The target is the BPTI/Kunitz inhibitor domain-containing protein C02F12.5 from Caenorhabditis elegans.

Target sequence: QYACSSELKFGTACSENKTSTKWYYDSKLLFCYPYKYLGCGEGSNSFESNENCLESCKPADQFSCGGNTGPDGVCFAHGDQGCKKGTVCVMGGMVGFCCDKKIQDEWNKENSPKCLKGQVVQFKQWFGMTPLIGRSCSHNFCPEKSTCVQGKWTAYCCQ

Starting minibinder: MLFRELSDEEARELLKFLAKRNGFEVTDEQIDKIIKKLKRKYPDMTVEQFVRYFLSFLYRYFR

Backbone model:
């Protein structure tokens, strides 16, 4: 899993290859995000698709609070009273984490972004269309004629 | 009980329930595509095995 911990490298422009969208595993948020690869000088943390990246780097039972923030305890059901005031149980399989409610709400909103004007750009997965969400607008992952909107942790595209 | 023995409607309701209970937003269209592909690919899965597979899929592909 060395590739999954390596830093993101955009590469360099070259005449041999055009730019393309590739995916990398972000160890700070524990998920895969798109970026524009420049054509040459590809790093090891680089995958041809979201699926390849997730299958290679993200364990099926990997789970954390929103923004990969530290939990304030463990819980075993939605609404578990073992979570103190100001936190909510976020379930992961058999065990959940007590997560800061304000942070979790902000994170959940970033996972279902809404555009002020236009529609959120989607991309095709084998199970259907999902929002195209990147780590940063500086990664240039949004398609032509769309506007990138930067959130606290992630970014999305409106067109 | 085998997952294929559920109707598509029963399977849809089960998976929507599981996704909602675990805090994931999955559309009806996504659910239907998942059901169709997995019933074809793994026709002999039990309901229990399918539930475990579906939960693992959610945690891998959804935030």
């Amino acid at each position: 899993q060395y590739a999954c911990s390596s830093e993101l490298k955009f590469g360099t422009a070259c005449s041999e290859n055009k730019t393309s969208t590739k995916w990398y595993y972000d160890s700070k948020l524990l998920f895969c995000y798109p970026y524009k690869y420049l054509g040459c000088g590809e790093g090891s943390n680089s995958f041809e698709s979201n699926e390849n990246c997730l299958e290679s780097c993200k364990p099926a039972d990997q789970f954390s609070c929103g923004g990969n923030t530290g939990p304030d305890g463990v819980c075993f059901a939605h609404g578990d009273q073992g979570c103190k005031k100001g936190t909510v149980c976020v379930m992961g399989g058999m065990v959940g984490f007590c997560c800061d409610k304000k942070i979790q709400d902000e994170w959940n909103k970033e996972n279902s972004p809404k555009c002020l004007k236009g529609q959120v750009v989607q991309f095709k997965q084998w199970f259907g269309m999902t929002p195209l969400i990147g780590r940063s607008c500086s990664h240039n992952f949004c398609p032509e004629k769309s506007t990138c909107v930067q959130g606290k942790w992630t970014a999305y595209c409106c067109q | 009980m085998l997952f294929r023995e559920l109707s598509d409607e029963e399977a849809r309701e089960l998976l929507k329930f599981l996704a909602k209970r675990n805090g994931f937003e999955v559309t009806d269209e996504q659910i239907d595509k998942i059901i169709k592909k997995l019933k074809r690919k793994y026709p002999d899965m039990t309901v229990e095995q399918f539930v475990r597979y579906f939960l693992s899929f959610l945690y891998r592909y959804f935030r």

Every structure and binding effect described here is computed, not measured.

## Candidate 1

The starting binder, our first template, receives Gln30Met and Arg63Trp. Its Gln30, in helix 2, touches target Phe127 and hydrogen-bonds to the target's Met129 backbone. Its terminal Arg63 rests against target Phe31, Trp107, Asn111 and Ile133.

Predicted binding is about the same, so the template stays. Met30 keeps the Phe127 contact but loses the hydrogen bond. Trp63 still meets Phe31 and Trp107 and adds hydrogen bonds, while binder Arg60 loses its salt bridge to target Glu55. Gains and losses may cancel.

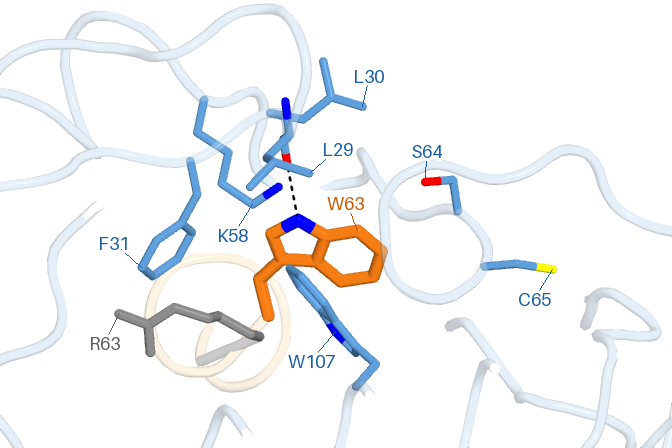
Arg63Trp, with the old side chain gray, the new one orange, and target residues including Phe31 and Trp107 blue. Dashes in these pictures mark polar contacts in a single prediction; the text follows the consensus of the predictions, so the two can differ.

## Candidate 2

Phe57Trp, Tyr59Trp and Arg60Trp, all in helix 3, accompany Arg63Trp. Binder Phe57 lies against target Trp126 and Phe127, and Tyr59 against target Phe63 and Gly92. Besides its salt bridge, Arg60 touches target Leu54 and Ala60 and hydrogen-bonds to the target's Lys58 backbone.

This candidate is predicted to bind worse and is dropped. Its placement is uncertain, but so many bulky rings may crowd the interface.

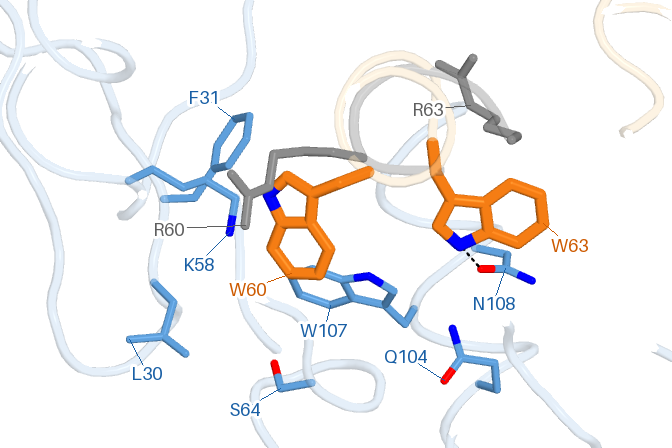
Arg60Trp and Arg63Trp near target Phe31, Lys58 and Trp107, with the old binder overlaid on the new pose.

## Candidate 3

The same interface positions take Phe57Met, Tyr59Asp, Arg60Gln and Arg63Val.

The set is computed to be unfavorable, and the template stands. No reliable contacts emerge, though losing aromatic surface and the charge that pairs with target Glu55 could explain the result.

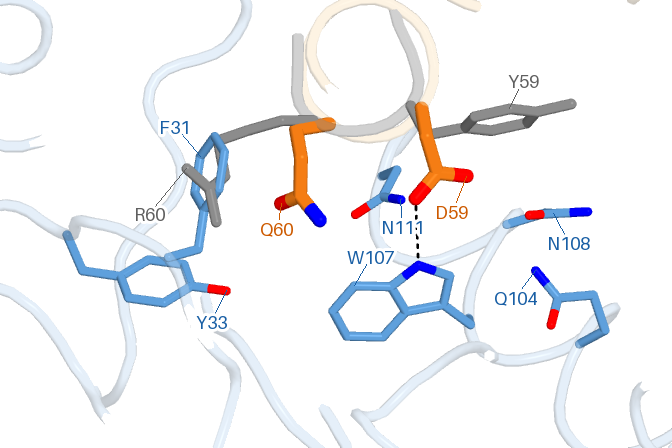
Arg60Gln and Tyr59Asp near target Phe31, Tyr33 and Trp107, with the old binder overlaid on the new pose.

## Candidate 4

Phe24Lys changes a binder loop residue with no lasting target contact, and Lys33Asn shortens a helix 2 side chain that leans on target Phe127.

The pair is predicted to bind better and becomes the template. Asn33 still touches Phe127 and now hydrogen-bonds to its backbone, a job suited to a short amide. Binder Tyr59 trades target Phe63 for packing against target Met91, and Arg63 gains target Tyr33. The new bond plausibly helps, but neither substitution is tested alone.

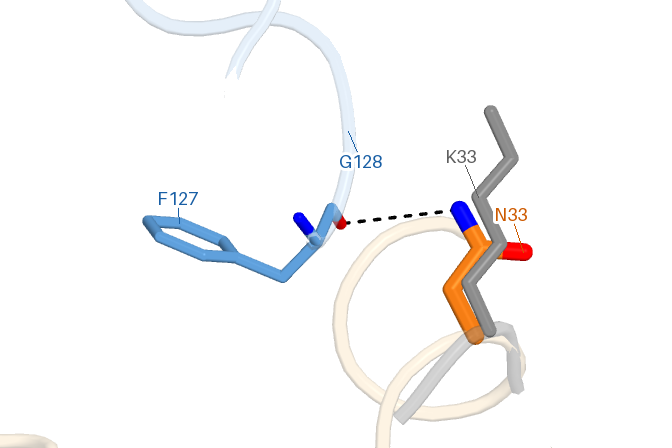
Lys33Asn beside target Phe127 and Gly128.

## Candidate 5

Next come Gln30Ser and Tyr59Phe. In this template, Gln30 touches target Phe127 and hydrogen-bonds to target Met129 and Thr130. Tyr59 sits among target Asp61, Gln62 and Met91 to Gly93, bonding to the Gly93 backbone.

Predicted binding is far worse, and the pair is discarded. The binder cannot be placed reliably, so lost hydrogen bonds are only a possible cause.

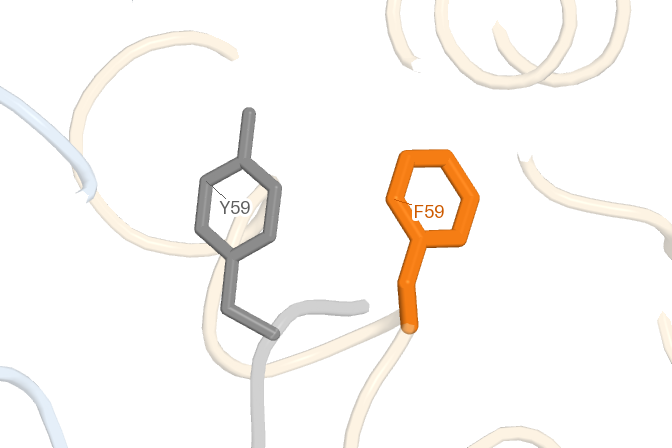
Tyr59Phe, with the old binder overlaid on the new pose and no target residue close enough to draw.

## Candidate 6

Leu38Tyr, in helix 2, and Tyr42Glu, in the following loop, replace residues that do not consistently reach the target.

The computed effect is neutral, leaving the template unchanged. Tyr38 only grazes target Trp126, probably too lightly to matter.

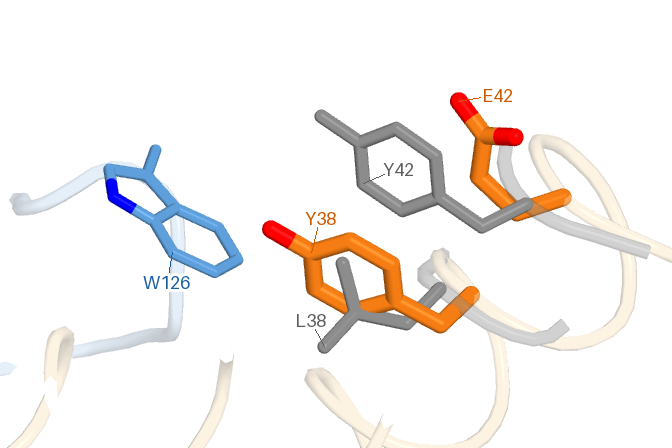
Leu38Tyr and Tyr42Glu, shown with target Trp126.

## Candidate 7

This candidate combines Phe3Leu, Leu15Ser, Asn22Tyr and Tyr59Phe. Binder Phe3 and Leu15 lack stable target contacts, Asn22 in helix 1 brushes target Met91, and Tyr59 bonds to the target's Gly93 backbone.

The combination is computed to be favorable and is carried forward. Tyr22 covers target Met91 and Gly92, while Phe59 meets target Phe63 and Gly92 and bonds through its backbone to target Lys58. Glycine leaves the backbone accessible to flat rings, which may favor this arrangement. Tyr59Phe also appears in candidate 5, so its worth cannot be read apart from its companions.

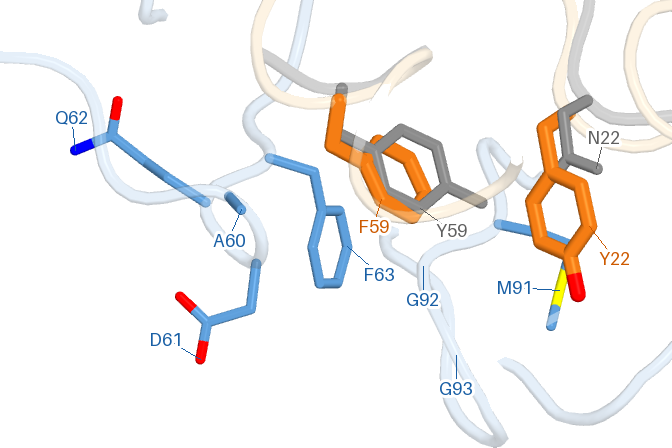
Tyr59Phe and Asn22Tyr around target Phe63, Met91 and Gly92.

## Candidate 8

The substitutions are Arg21Phe, Glu25Asn, Gln30Ser and Tyr42Glu. Binder Arg21, in helix 1, hydrogen-bonds to target Ala77 and His78, and loop residue Glu25 skims target Ser112. Gln30 contacts target Phe127 and Met129, while Tyr42 has no regular partner.

The candidate is predicted to bind slightly better and takes over as template. Phe21 lies against target His78 and Met91, and Asn25 hydrogen-bonds to Ser112. Ser30 touches Phe127 and bonds to its backbone, while Glu42 stays off the interface. Added packing and new hydrogen bonds may narrowly outweigh the bonds given up.

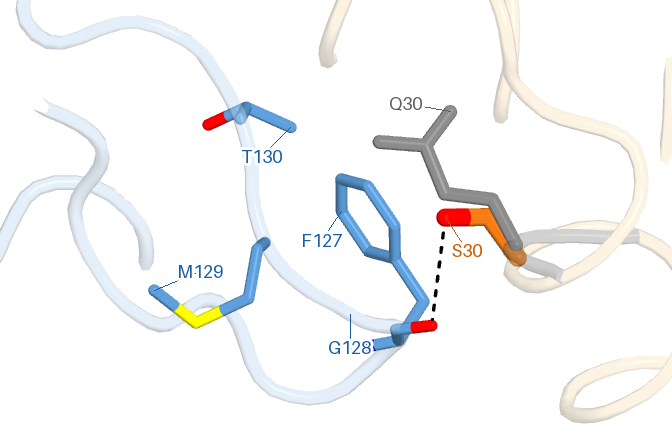
Gln30Ser beside target Phe127 to Thr130.

## Candidate 9

Lys37Tyr, Asp44Asn, Tyr53Lys and Arg63Pro come together. Binder Lys37 rests on target Trp126, which Tyr53 only brushes, and Asp44 has no steady partner. Arg63 spans target Phe31, Tyr33, Trp107, Asn111 and Ile133.

Predicted binding hardly moves, and the template is kept. Tyr37 preserves the Trp126 contact, and Pro63 retains Phe31, Trp107 and Asn111. This suggests that neither position depends on positive charge.

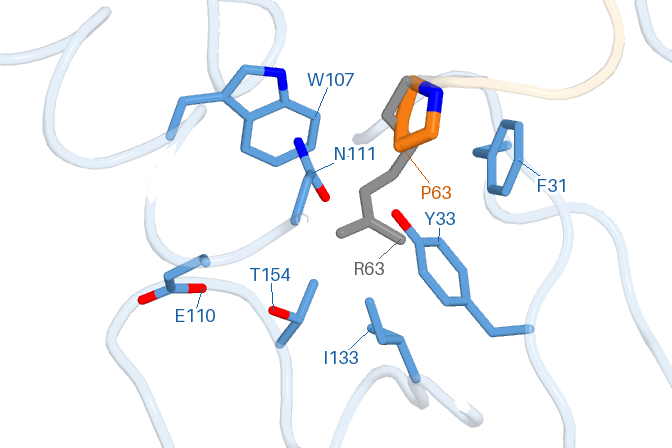
Arg63Pro with target residues including Phe31, Trp107 and Asn111.

## Candidate 10

Met45Ile alters a binder loop residue outside the interface, and Leu55Val trims a helix 3 residue that just reaches target Ala60.

The pair is computed to be neutral and is not adopted. Neither new residue holds a target contact, so the touch on Ala60 seems dispensable.

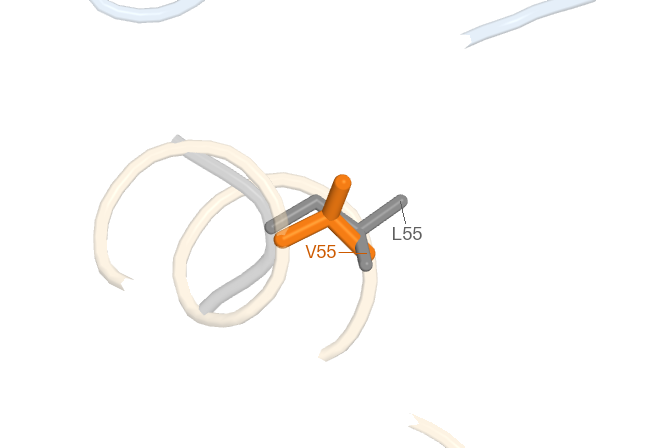
Leu55Val, with no target residue near enough to show.

## Candidate 11

Lys16Arg in helix 1 joins Glu48Leu, Phe50Tyr and Val51Ile in helix 3. None of the old residues steadily contacts the target.

The candidate is predicted to bind about as well as the template, which remains. The new residues also stay off the interface. Binder Ser30 loses its hold on target Phe127 at no evident net cost.

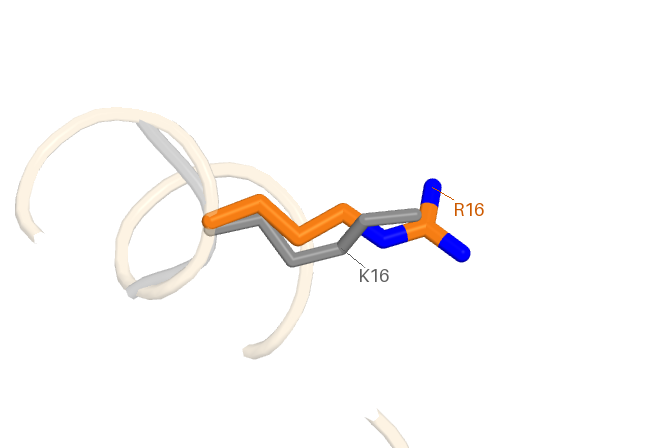
Lys16Arg, with no target residue in drawing range.

## Candidate 12

Lys16Arg, Phe50Tyr and Leu55Val return alongside Arg40Glu in helix 2. Of the old residues, only Leu55 has even a light contact, with target Ala60.

There is no appreciable change in computed binding, so nothing carries forward. None of the replacements engages the target steadily, and contact shifts elsewhere may balance out.

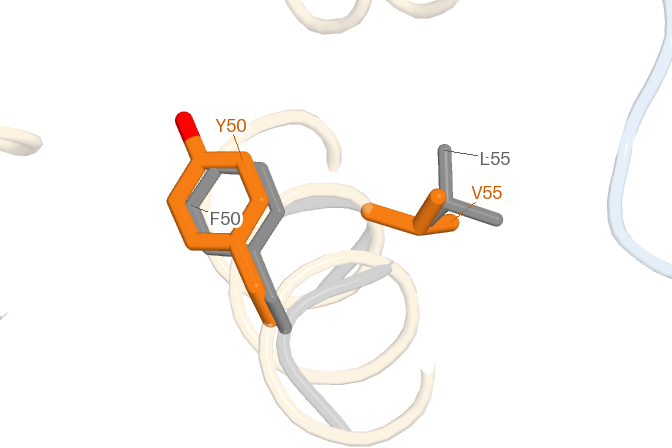
Leu55Val and Phe50Tyr, with no target residue close enough to appear.

## Candidate 13

Lys16Gln and Glu42Tyr are combined with Met45Ile and Leu55Val. Again, the only contact among the old residues is Leu55 grazing target Ala60.

This set is computed to be unfavorable and is rejected. The new residues form no lasting target contacts, yet binder Phe21 loses target His78 and Arg60 loses target Ala60. Comparison with candidate 10 casts suspicion on Lys16Gln or Glu42Tyr, but direct contacts do not explain the effect.

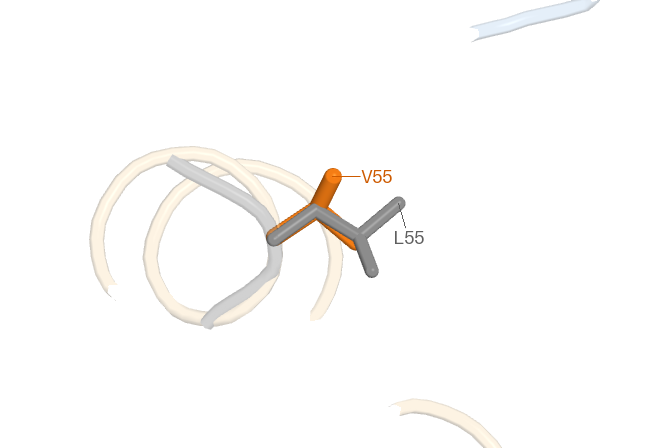
Leu55Val, without any target residue near enough to draw.

## Candidate 14

The template receives Ser30Leu, Asn33Tyr, Phe59Met and Tyr61Leu. Its Ser30 and Asn33 bond to the target's Phe127 backbone, and Phe59 meets target Phe63 and Gly92. Tyr61, in helix 3, contacts target Glu51, Leu54, Trp126 and Phe127 and hydrogen-bonds to target Glu55 and Trp126.

The candidate is predicted to bind far worse and is set aside. It has no dependable pose. Replacing small polar groups with bulk while removing aromatic contacts is a plausible cause, though no single substitution can be blamed.

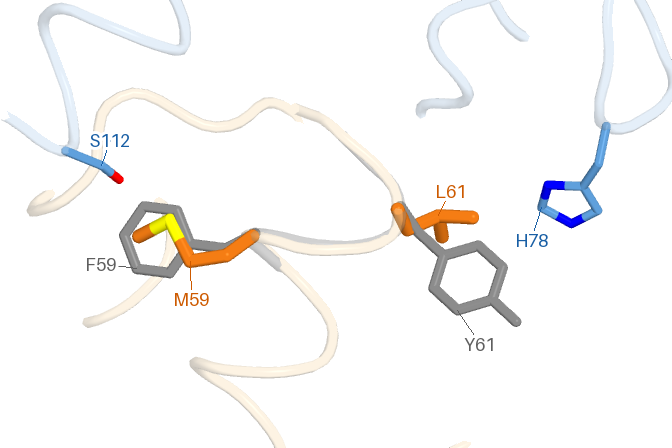
Tyr61Leu and Phe59Met near target His78 and Ser112, with the old binder overlaid on the new pose.

## Candidate 15

Here the substitutions are Asn33Ile, Ile34Tyr, Ser56Met and Arg60Asp. Binder Asn33 bonds to target Phe127, Ile34 nestles against target Trp126 and Phe127, Ser56 skims target Ala60, and Arg60 pairs with target Glu55.

The set is computed to be strongly unfavorable, so the template holds. The new contacts are uncertain. However, the Ile33 side chain cannot hydrogen-bond, and Asp60 may repel Glu55.

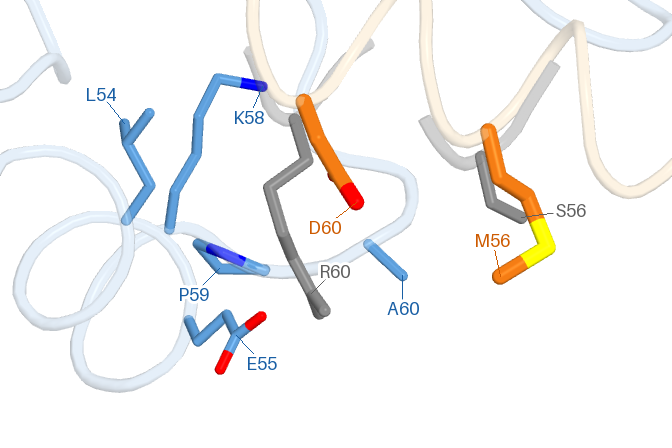
Arg60Asp and Ser56Met with target Leu54, Glu55, Lys58 and Ala60.

## What the predictions favor

The best design is candidate 8, which also inherits the substitutions of candidates 4 and 7. It is predicted to bind far better than the starting binder, with moderate confidence in the modelled interface.

Final sequence: MLLRELSDEEARELSKFLAKFYGKNVTDESIDNIIKKLKRKEPDMTVEQFVRYFLSFLFRYFR

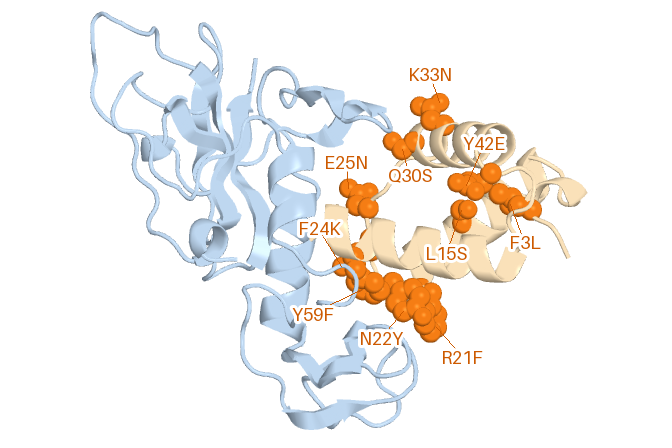
The final complex, with the target pale blue, the binder pale orange, and side chains that differ from the start as orange spheres.

The predictions favor surrounding target Trp126 and Phe127 with nonpolar surface, supplied by binder Ile34, Phe57, Tyr61, Phe62 and the chain of Lys37. Short polar residues, Asn33 and less consistently Ser30, bond to that loop's backbone. Aromatic rings at binder positions 21, 22 and 59 suit the patch formed by target Phe63, His78, Met91 and Gly92, while binder Asn25 offers an amide to target Ser112.

At the target helix bearing Leu54 and Glu55, the models favor keeping binder Arg60 and Tyr61, which combine packing with polar bonds. Binder position 63 is more permissive, since arginine, tryptophan and proline all reach target Phe31 and Trp107.

The predictions disfavor combinations that load helix 3 with tryptophans, strip its contacting aromatics, replace Arg60 or put bulky nonpolar groups at position 33. Substitutions confined to positions outside the interface mostly leave predicted binding unchanged, though they can weaken it.